The target is a PIN domain-containing protein from Cyanophyceae: MKRLIDSCILIDHFNGITQATVYLKAHRDESYISVITKAEVLIGFDDDNSFEKAGELLSHFPLIDLDVNITDLVIQIRREQIKKKATKQPNKKVIQWKLPDAIQAAIALYYNLKLVTRNTQDFDLNQHPFIEIPYTI

The starting design is a 67-residue minibinder: SERDPGEMSVPELKAELRRVLRRAIASGKLAPRRERRARVMLRMTGETDSHQLLVMMLRMFRLFNVD

Backbone model:
């Protein structure tokens, strides 16, 4: 099954976190990044030369763009979450994804990918089986 | 086991990047798209003294290299 790599996994690899490198090596031929991951990695480079070269490095991964179909799915997901929050009982937590997380989830669902992330706080894995947590640190 | 790129100096990183990239290109085993990327990375090695970027380059090479 093909995978969508969240920013934190790629950043971990660039920082020398062995578990990220082991995971990415095992799945490199089936791993994609989105425009969200590209943006989150590249905004950290304030020198134009380094920014351009880091962009070249990211081109090793096939890139998934954002389109109207994915945007509509983001809207559907977020509206459902907002409706659930509006009707919840006062002491119950309802998942509310920040927009970058919602876009990553929508891309993964639309293309039938596993979303690979370390972010356990914003995802209910029992309700979202397309999400994979490859390691904890 | 290979040395951690984060522990290497800029001159060591450049030497290692040149060594592994030239070896990969010379092997004749890279698909055309991957050979083009290796040649771009080889050029980039000479265009930066950024320790961070050189580390990222070597870590990216090792991630995707057949060697």
């Amino acid at each position: 099954m093909k995978r969508l790599i969240d920013s934190c996994i790629l950043i971990d690899h660039f920082n020398g976190i062995t578990q990220a490198t082991v995971y990415l090596k095992a799945h490199r031929d089936e791993s994609y990044i989105s425009v969200i991951t590209k943006a989150e990695v590249l905004i950290g480079f304030d020198d134009d030369n380094s920014f351009e070269k880091a962009g070249e490095l990211l081109s090793h991964f096939p890139l998934i763009d954002l389109d109207v179909n994915i945007t509509d799915l983001v809207i559907q997901i977020r509206r459902e979450q907002i409706k659930k929050k509006a009707t919840k009982q006062p002491n119950k937590k309802v998942i509310q994804w920040k927009l970058p997380d919602a876009i990553q989830a929508a891309i993964a669902l639309y293309y039938n990918l596993k979303l690979v992330t370390r972010n356990t706080q914003d995802f209910d894995l029992n309700q979202h089986p397309f999400i994979e947590i490859p390691y904890t640190i | 086991s290979e040395r951690d790129p984060g522990e290497m100096s800029v001159p060591e990183l450049k030497a290692e990047l040149r060594r592994v990239l030239r070896r990969a290109i010379a092997s004749g085993k890279l698909a055309p798209r991957r050979e083009r990327r290796a040649r771009v990375m080889l050029r980039m090695t000479g265009e930066t003294d950024s320790h961070q970027l050189l580390v990222m380059m070597l870590r990216m090479f090792r991630l995707f290299n057949v060697d």

The site is a largely helical surface where target F14, F45, A54, L57 and F61 form a hydrophobic patch, with H13, K25, R28, K53, E56 and H60 as polar neighbours. The binder lays its third helix on the patch through L53, M56, M57, M60, L63 and F64. Its second helix contributes R37, V40 and M44, and E47 in the connecting loop forms a salt bridge with target K53. All structures and binding effects here, however plausible, are computed rather than measured.

Each step mutates the baseline, meaning the best design so far, and mutations always refer to the binder.

## Step 1: M60I, N65Y

The M60I, N65Y variant has higher predicted affinity than the starting baseline. Binder N65 has no stable partner, whereas tyrosine both packs against target H60 and hydrogen-bonds to it. The shorter I60 keeps target F14 and H60 but gives up L57 and F61. The tyrosine looks the likelier source of the gain, though the mutations are not separated. Both are carried forward.

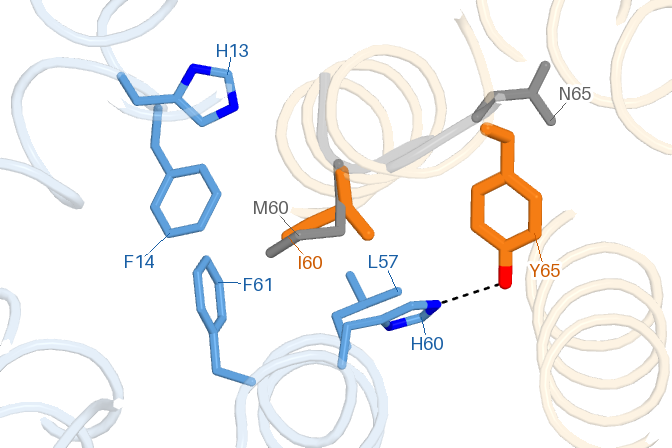
M60I and N65Y near target F14, L57, H60 and F61, with old side chains gray, new ones orange and target residues blue. In every panel, a dashed line is a polar contact in that particular model; the text goes by what most predictions agree on, which may be fewer bonds.

## Step 2: V20G, V40T, Q52R

V20G, V40T and Q52R produce predicted binding about equivalent to the baseline's. Binder position 20, in the first helix, makes no lasting target contact, and T40 picks up target E56. R52 stays against target F45 and adds a hydrogen bond to the G44 backbone. These additions bring no evident net benefit, so the baseline stays.

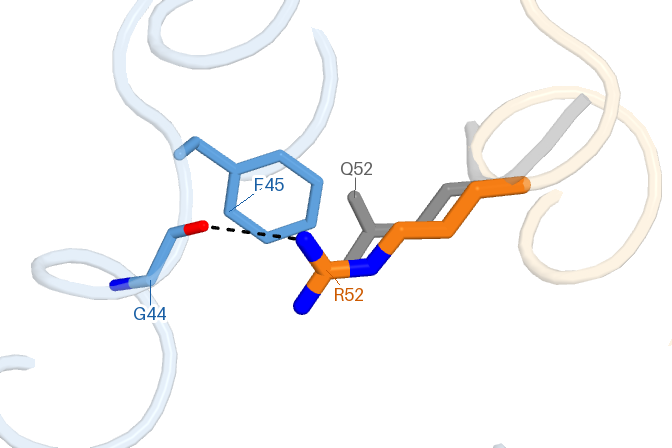
Q52R beside target G44 and F45.

## Step 3: R37E, L53I, L63A

Compared with the baseline, the binder carrying R37E, L53I and L63A shows a large loss of predicted affinity. It cannot be placed reliably, so only the old contacts offer clues. Binder L63 lies against target H13, L24 and K25, a space alanine probably cannot fill. R37E reverses a charge beside target H60, and L53I reshapes the side chain on target K53 and A54. Any of these could contribute.

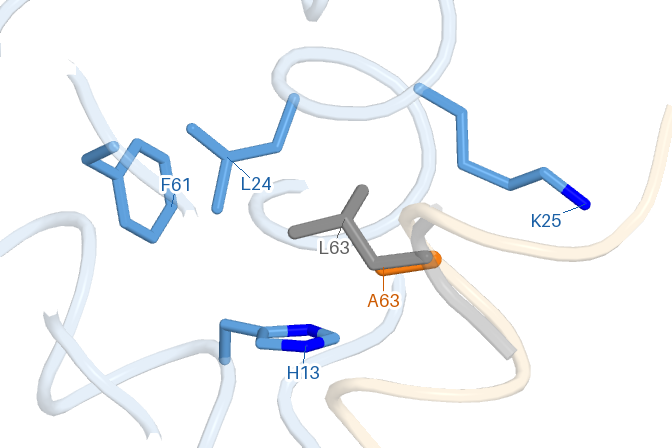
L63A laid onto the baseline pose, with target H13, L24, K25 and F61.

## Step 4: R37G, V40T, M56F

Predicted binding with R37G, V40T and M56F improves. Binder F56 retains methionine's contacts with target F14, F45, A54, L57 and L58 and also reaches V41, suggesting that the ring fills this hydrophobic pocket more completely. Hydrogen bonds appear from binder S50 to target S50 and from binder Q52 to the target G44 backbone. G37 gives up arginine's hydrogen bond to the target S59 backbone, and T40 only grazes target E56. All three mutations enter the baseline.

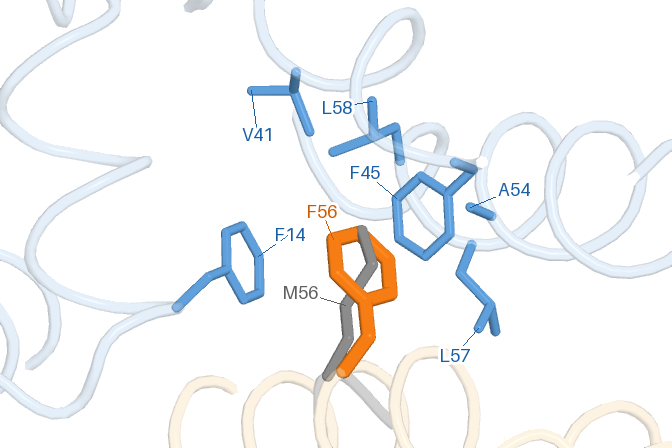
M56F among target F14, V41, F45, A54, L57 and L58.

## Step 5: F56M, Y65N

The F56M, Y65N variant has much lower predicted affinity than the baseline. Restoring these starting residues removes the contact with target V41 and the tyrosine's hold on target H60, and the hydrogen bonds from binder S50 and Q52 disappear too. The rings evidently matter as a pair, although their shares are unknown, and both stay.

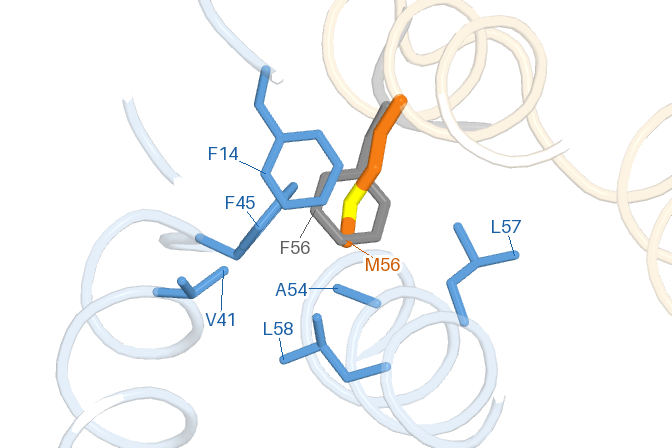
F56M with target F14, V41, F45, A54, L57 and L58.

## Step 6: I60H, L63V, F64D

I60H, L63V and F64D produce far looser predicted binding than the baseline, with no dependable model of the complex. In the baseline, these binder positions together cover target F14, L24, H60 and F61. Histidine adds polarity, valine shortens the reach, and aspartate puts a charge against aromatic surface, plausibly undoing the packing at this end of the helix.

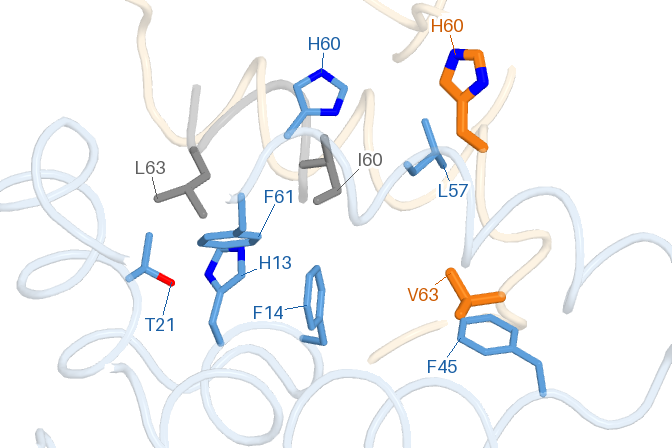
L63V and I60H superimposed on the baseline pose, near target H13, F14, H60 and F61.

## Step 7: L53D, L63N

Against the baseline, the binder carrying L53D and L63N shows a steep drop in predicted affinity, and its position on the target becomes uncertain. The leucines sit toward opposite ends of the third helix, L53 on target S50, K53 and A54, and L63 on target H13, L24, K25 and F61. Their replacements are similar in size but polar, so the likely cost is shedding water without compensating hydrogen bonds.

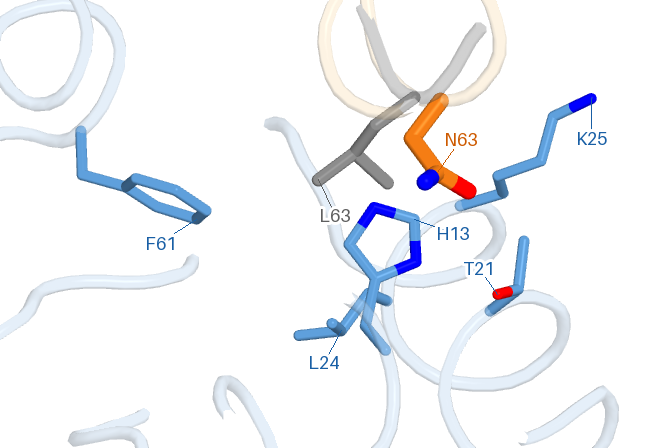
L63N laid onto the baseline pose, with target H13, T21, L24, K25 and F61.

## Step 8: H51R, Q52R

Predicted binding with H51R and Q52R holds about level. Binder position 51 has no steady partner either way. R52 does what glutamine already does, resting on target F45 and hydrogen-bonding to the G44 backbone, which may explain the tolerance. Neither mutation is kept.

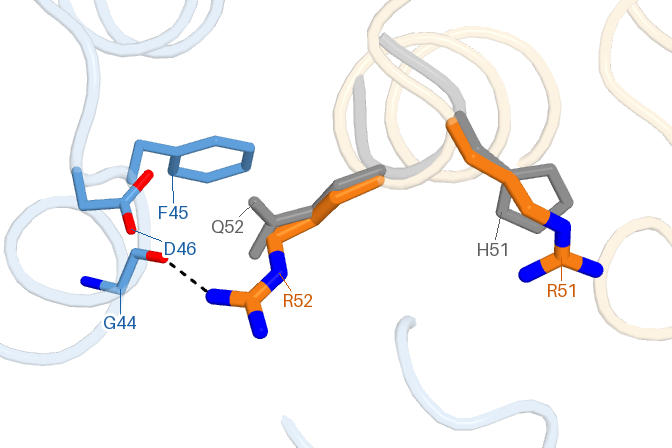
Q52R and H51R near target G44, F45 and D46.

## Step 9: M44H, M57F, I60V

The M44H, M57F, I60V variant has far lower computed affinity than the baseline. Binder M44 stretches across target K53, E56 and L57; histidine keeps K53 and hydrogen-bonds to E56 but leaves L57. Nearby, binder E47 loses its backbone hydrogen bond to target N49, and binder F56 no longer reaches target V41. Binder F57 and V60 keep their predecessors' partners, yet their altered bulk could also disturb the fit.

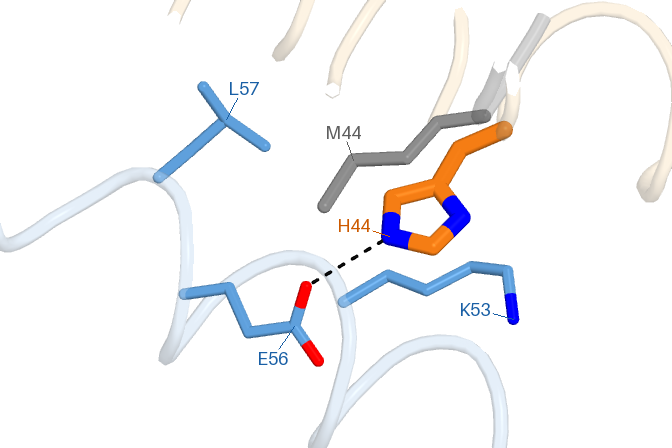
M44H beside target K53, E56 and L57.

## Step 10: F64L, Y65F

F64L and Y65F produce looser predicted binding than the baseline. Both positions let go of target H60: L64 retains only target F61, and F65, lacking the hydroxyl, merely brushes target R28. Binder M44 and M57 also come off target L57. New contacts from binder R33 around target H60, F61 and P62 apparently do not compensate.

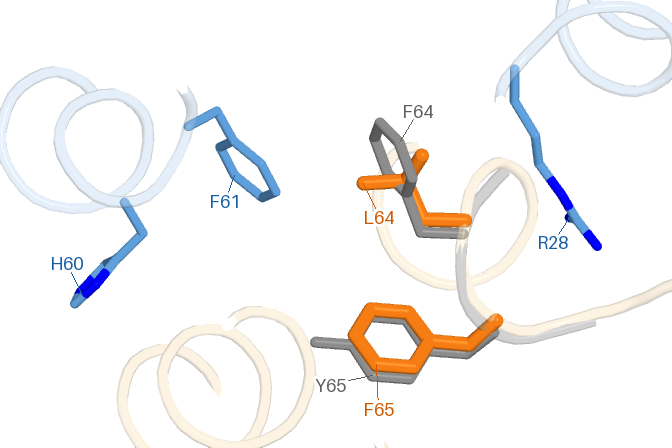
F64L and Y65F with target R28, H60 and F61.

## Step 11: R34K, F56L

Relative to the baseline, the binder carrying R34K and F56L shows a large loss of modelled affinity. L56 still meets target F14, A54 and L57 but falls short of V41, F45 and L58, and the hydrogen bonds from binder S50 and Q52 vanish. R34K preserves charge and removes only a marginal contact with target H60, so an underfilled pocket is the likelier explanation.

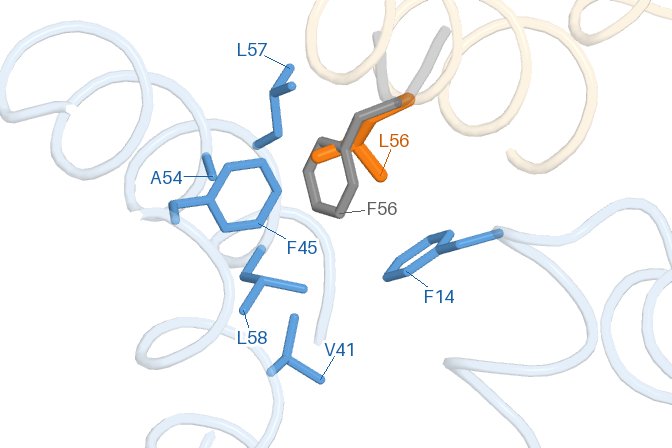
F56L among target F14, V41, F45, A54, L57 and L58.

## Step 12: R62K, L63Q, Y65L

Predicted binding with R62K, L63Q and Y65L worsens sharply, and no trustworthy pose emerges. Glutamine would bring an amide into the leucine's seat by target L24 and F61, while L65 cannot reproduce tyrosine's hydrogen bond to target H60. R62K, a conservative change at a glancing contact with target K25, seems less suspect.

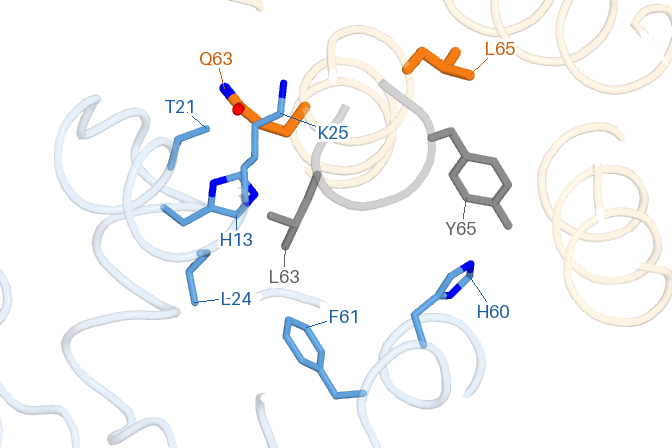
L63Q and Y65L superimposed on the baseline pose, near target H13, L24, K25, H60 and F61.

## Step 13: E47R, L53I, F56L

The E47R, L53I, F56L variant has much lower predicted affinity than the baseline. L56 again misses target V41, F45 and L58. R47 loses the salt bridge to target K53, whose charge it now shares, along with the backbone hydrogen bond to target N49. I53 keeps leucine's partners and adds target F45, so the contacts point toward the other two mutations.

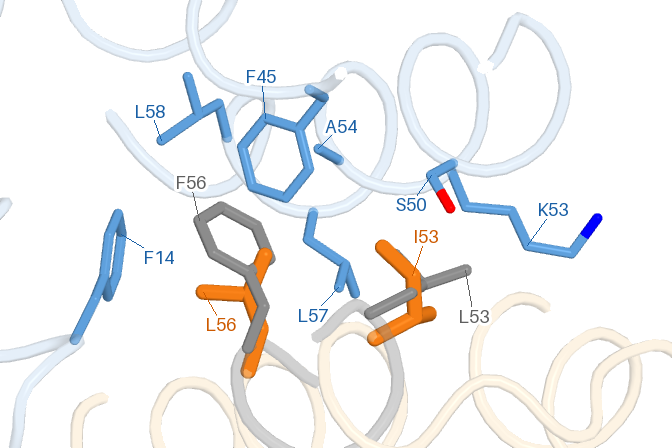
F56L and L53I with target F14, F45, S50, K53, A54, L57 and L58.

## Step 14: G37A, M41F, L63I

G37A, M41F and L63I produce weaker predicted binding than the baseline. I63 keeps target H13 and L24 but loses K25 and F61, suggesting that shape matters here as well as hydrophobicity. A37 has no steady partner. F41 adds target E56 and H60, but binder M44 loses target E56 and L57, as if the ring crowds its neighbour out.

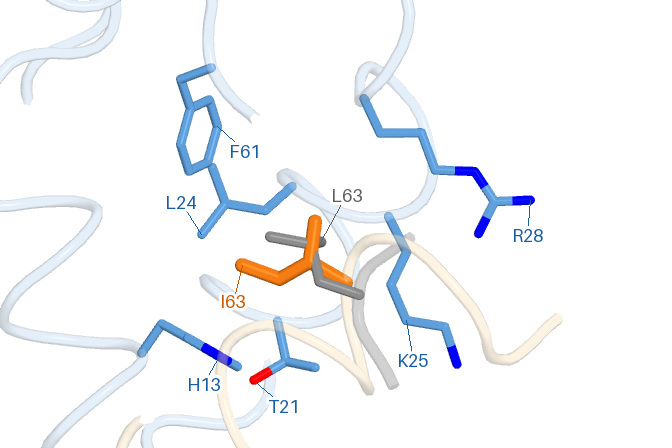
L63I near target H13, L24, K25, R28 and F61.

## Step 15: R43E, E47S

Compared with the baseline, the binder carrying R43E and E47S shows a large fall in predicted affinity. Serine, short and uncharged, forfeits the salt bridge to target K53, and the backbone hydrogen bond to target N49 goes as well. R43E replaces a positive charge near target E56 with a negative one. Both plausibly spoil the charge match at the rim.

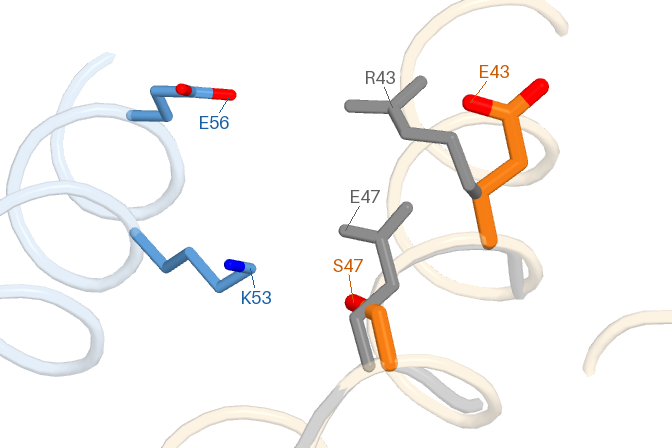
E47S and R43E beside target K53 and E56.

## Step 16: T40R, M41N, F64W

Predicted binding with T40R, M41N and F64W worsens greatly, leaving the bound arrangement unresolved. Tryptophan may be too bulky for phenylalanine's place on target H60 and F61. N41 would offer target L57 a polar partner, and R40 adds bulk near target E56. The old contacts cannot distinguish these possibilities.

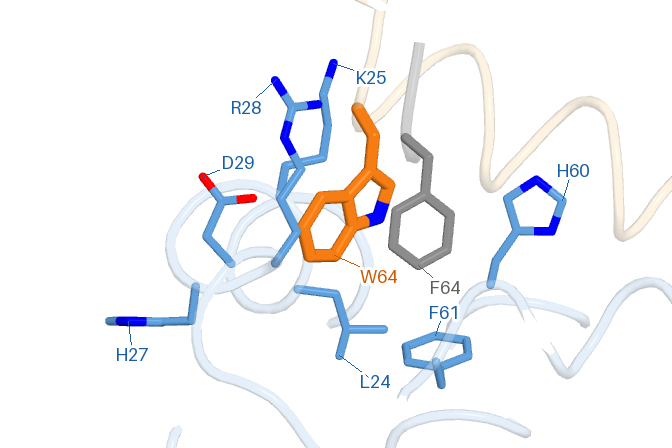
F64W laid onto the baseline pose, near target L24, K25, R28, H60 and F61.

## The resulting design

The best design is the one from step 4, carrying R37G, V40T, M56F, M60I and N65Y. It is predicted to bind far better than the start, through a confidently modelled interface.

Its sequence is: SERDPGEMSVPELKAELRRVLRRAIASGKLAPRRERGARTMLRMTGETDSHQLLVFMLRIFRLFYVD

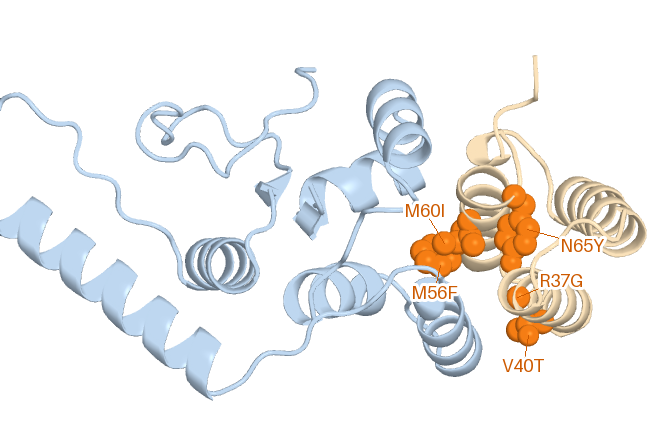
The whole final complex, with the target pale blue, the binder pale orange and side chains that differ from the start as orange spheres.

## What the target wants

The predictions favor a helix with a closely fitted hydrophobic face, though every mutation is tested in company and individual preferences remain inferences. Phenylalanine at binder position 56 suits the pocket around target F14, V41, F45 and L58. Leucines at 53 and 63 hold either end of that face, with I60 between them, while F64 and a hydrogen-bonding Y65 engage target H60. Alongside, flexible methionines at binder 41 and 44 cover target L57, and an acidic residue at 47 pairs with target K53.

Binder positions 51 and 52 tolerate arginine. The changes to avoid are methionine or leucine at 56, smaller, polar or beta-branched residues at 63, added polarity on the hydrophobic face, loss of the tyrosine at 65, and loss of the negative charge at 47.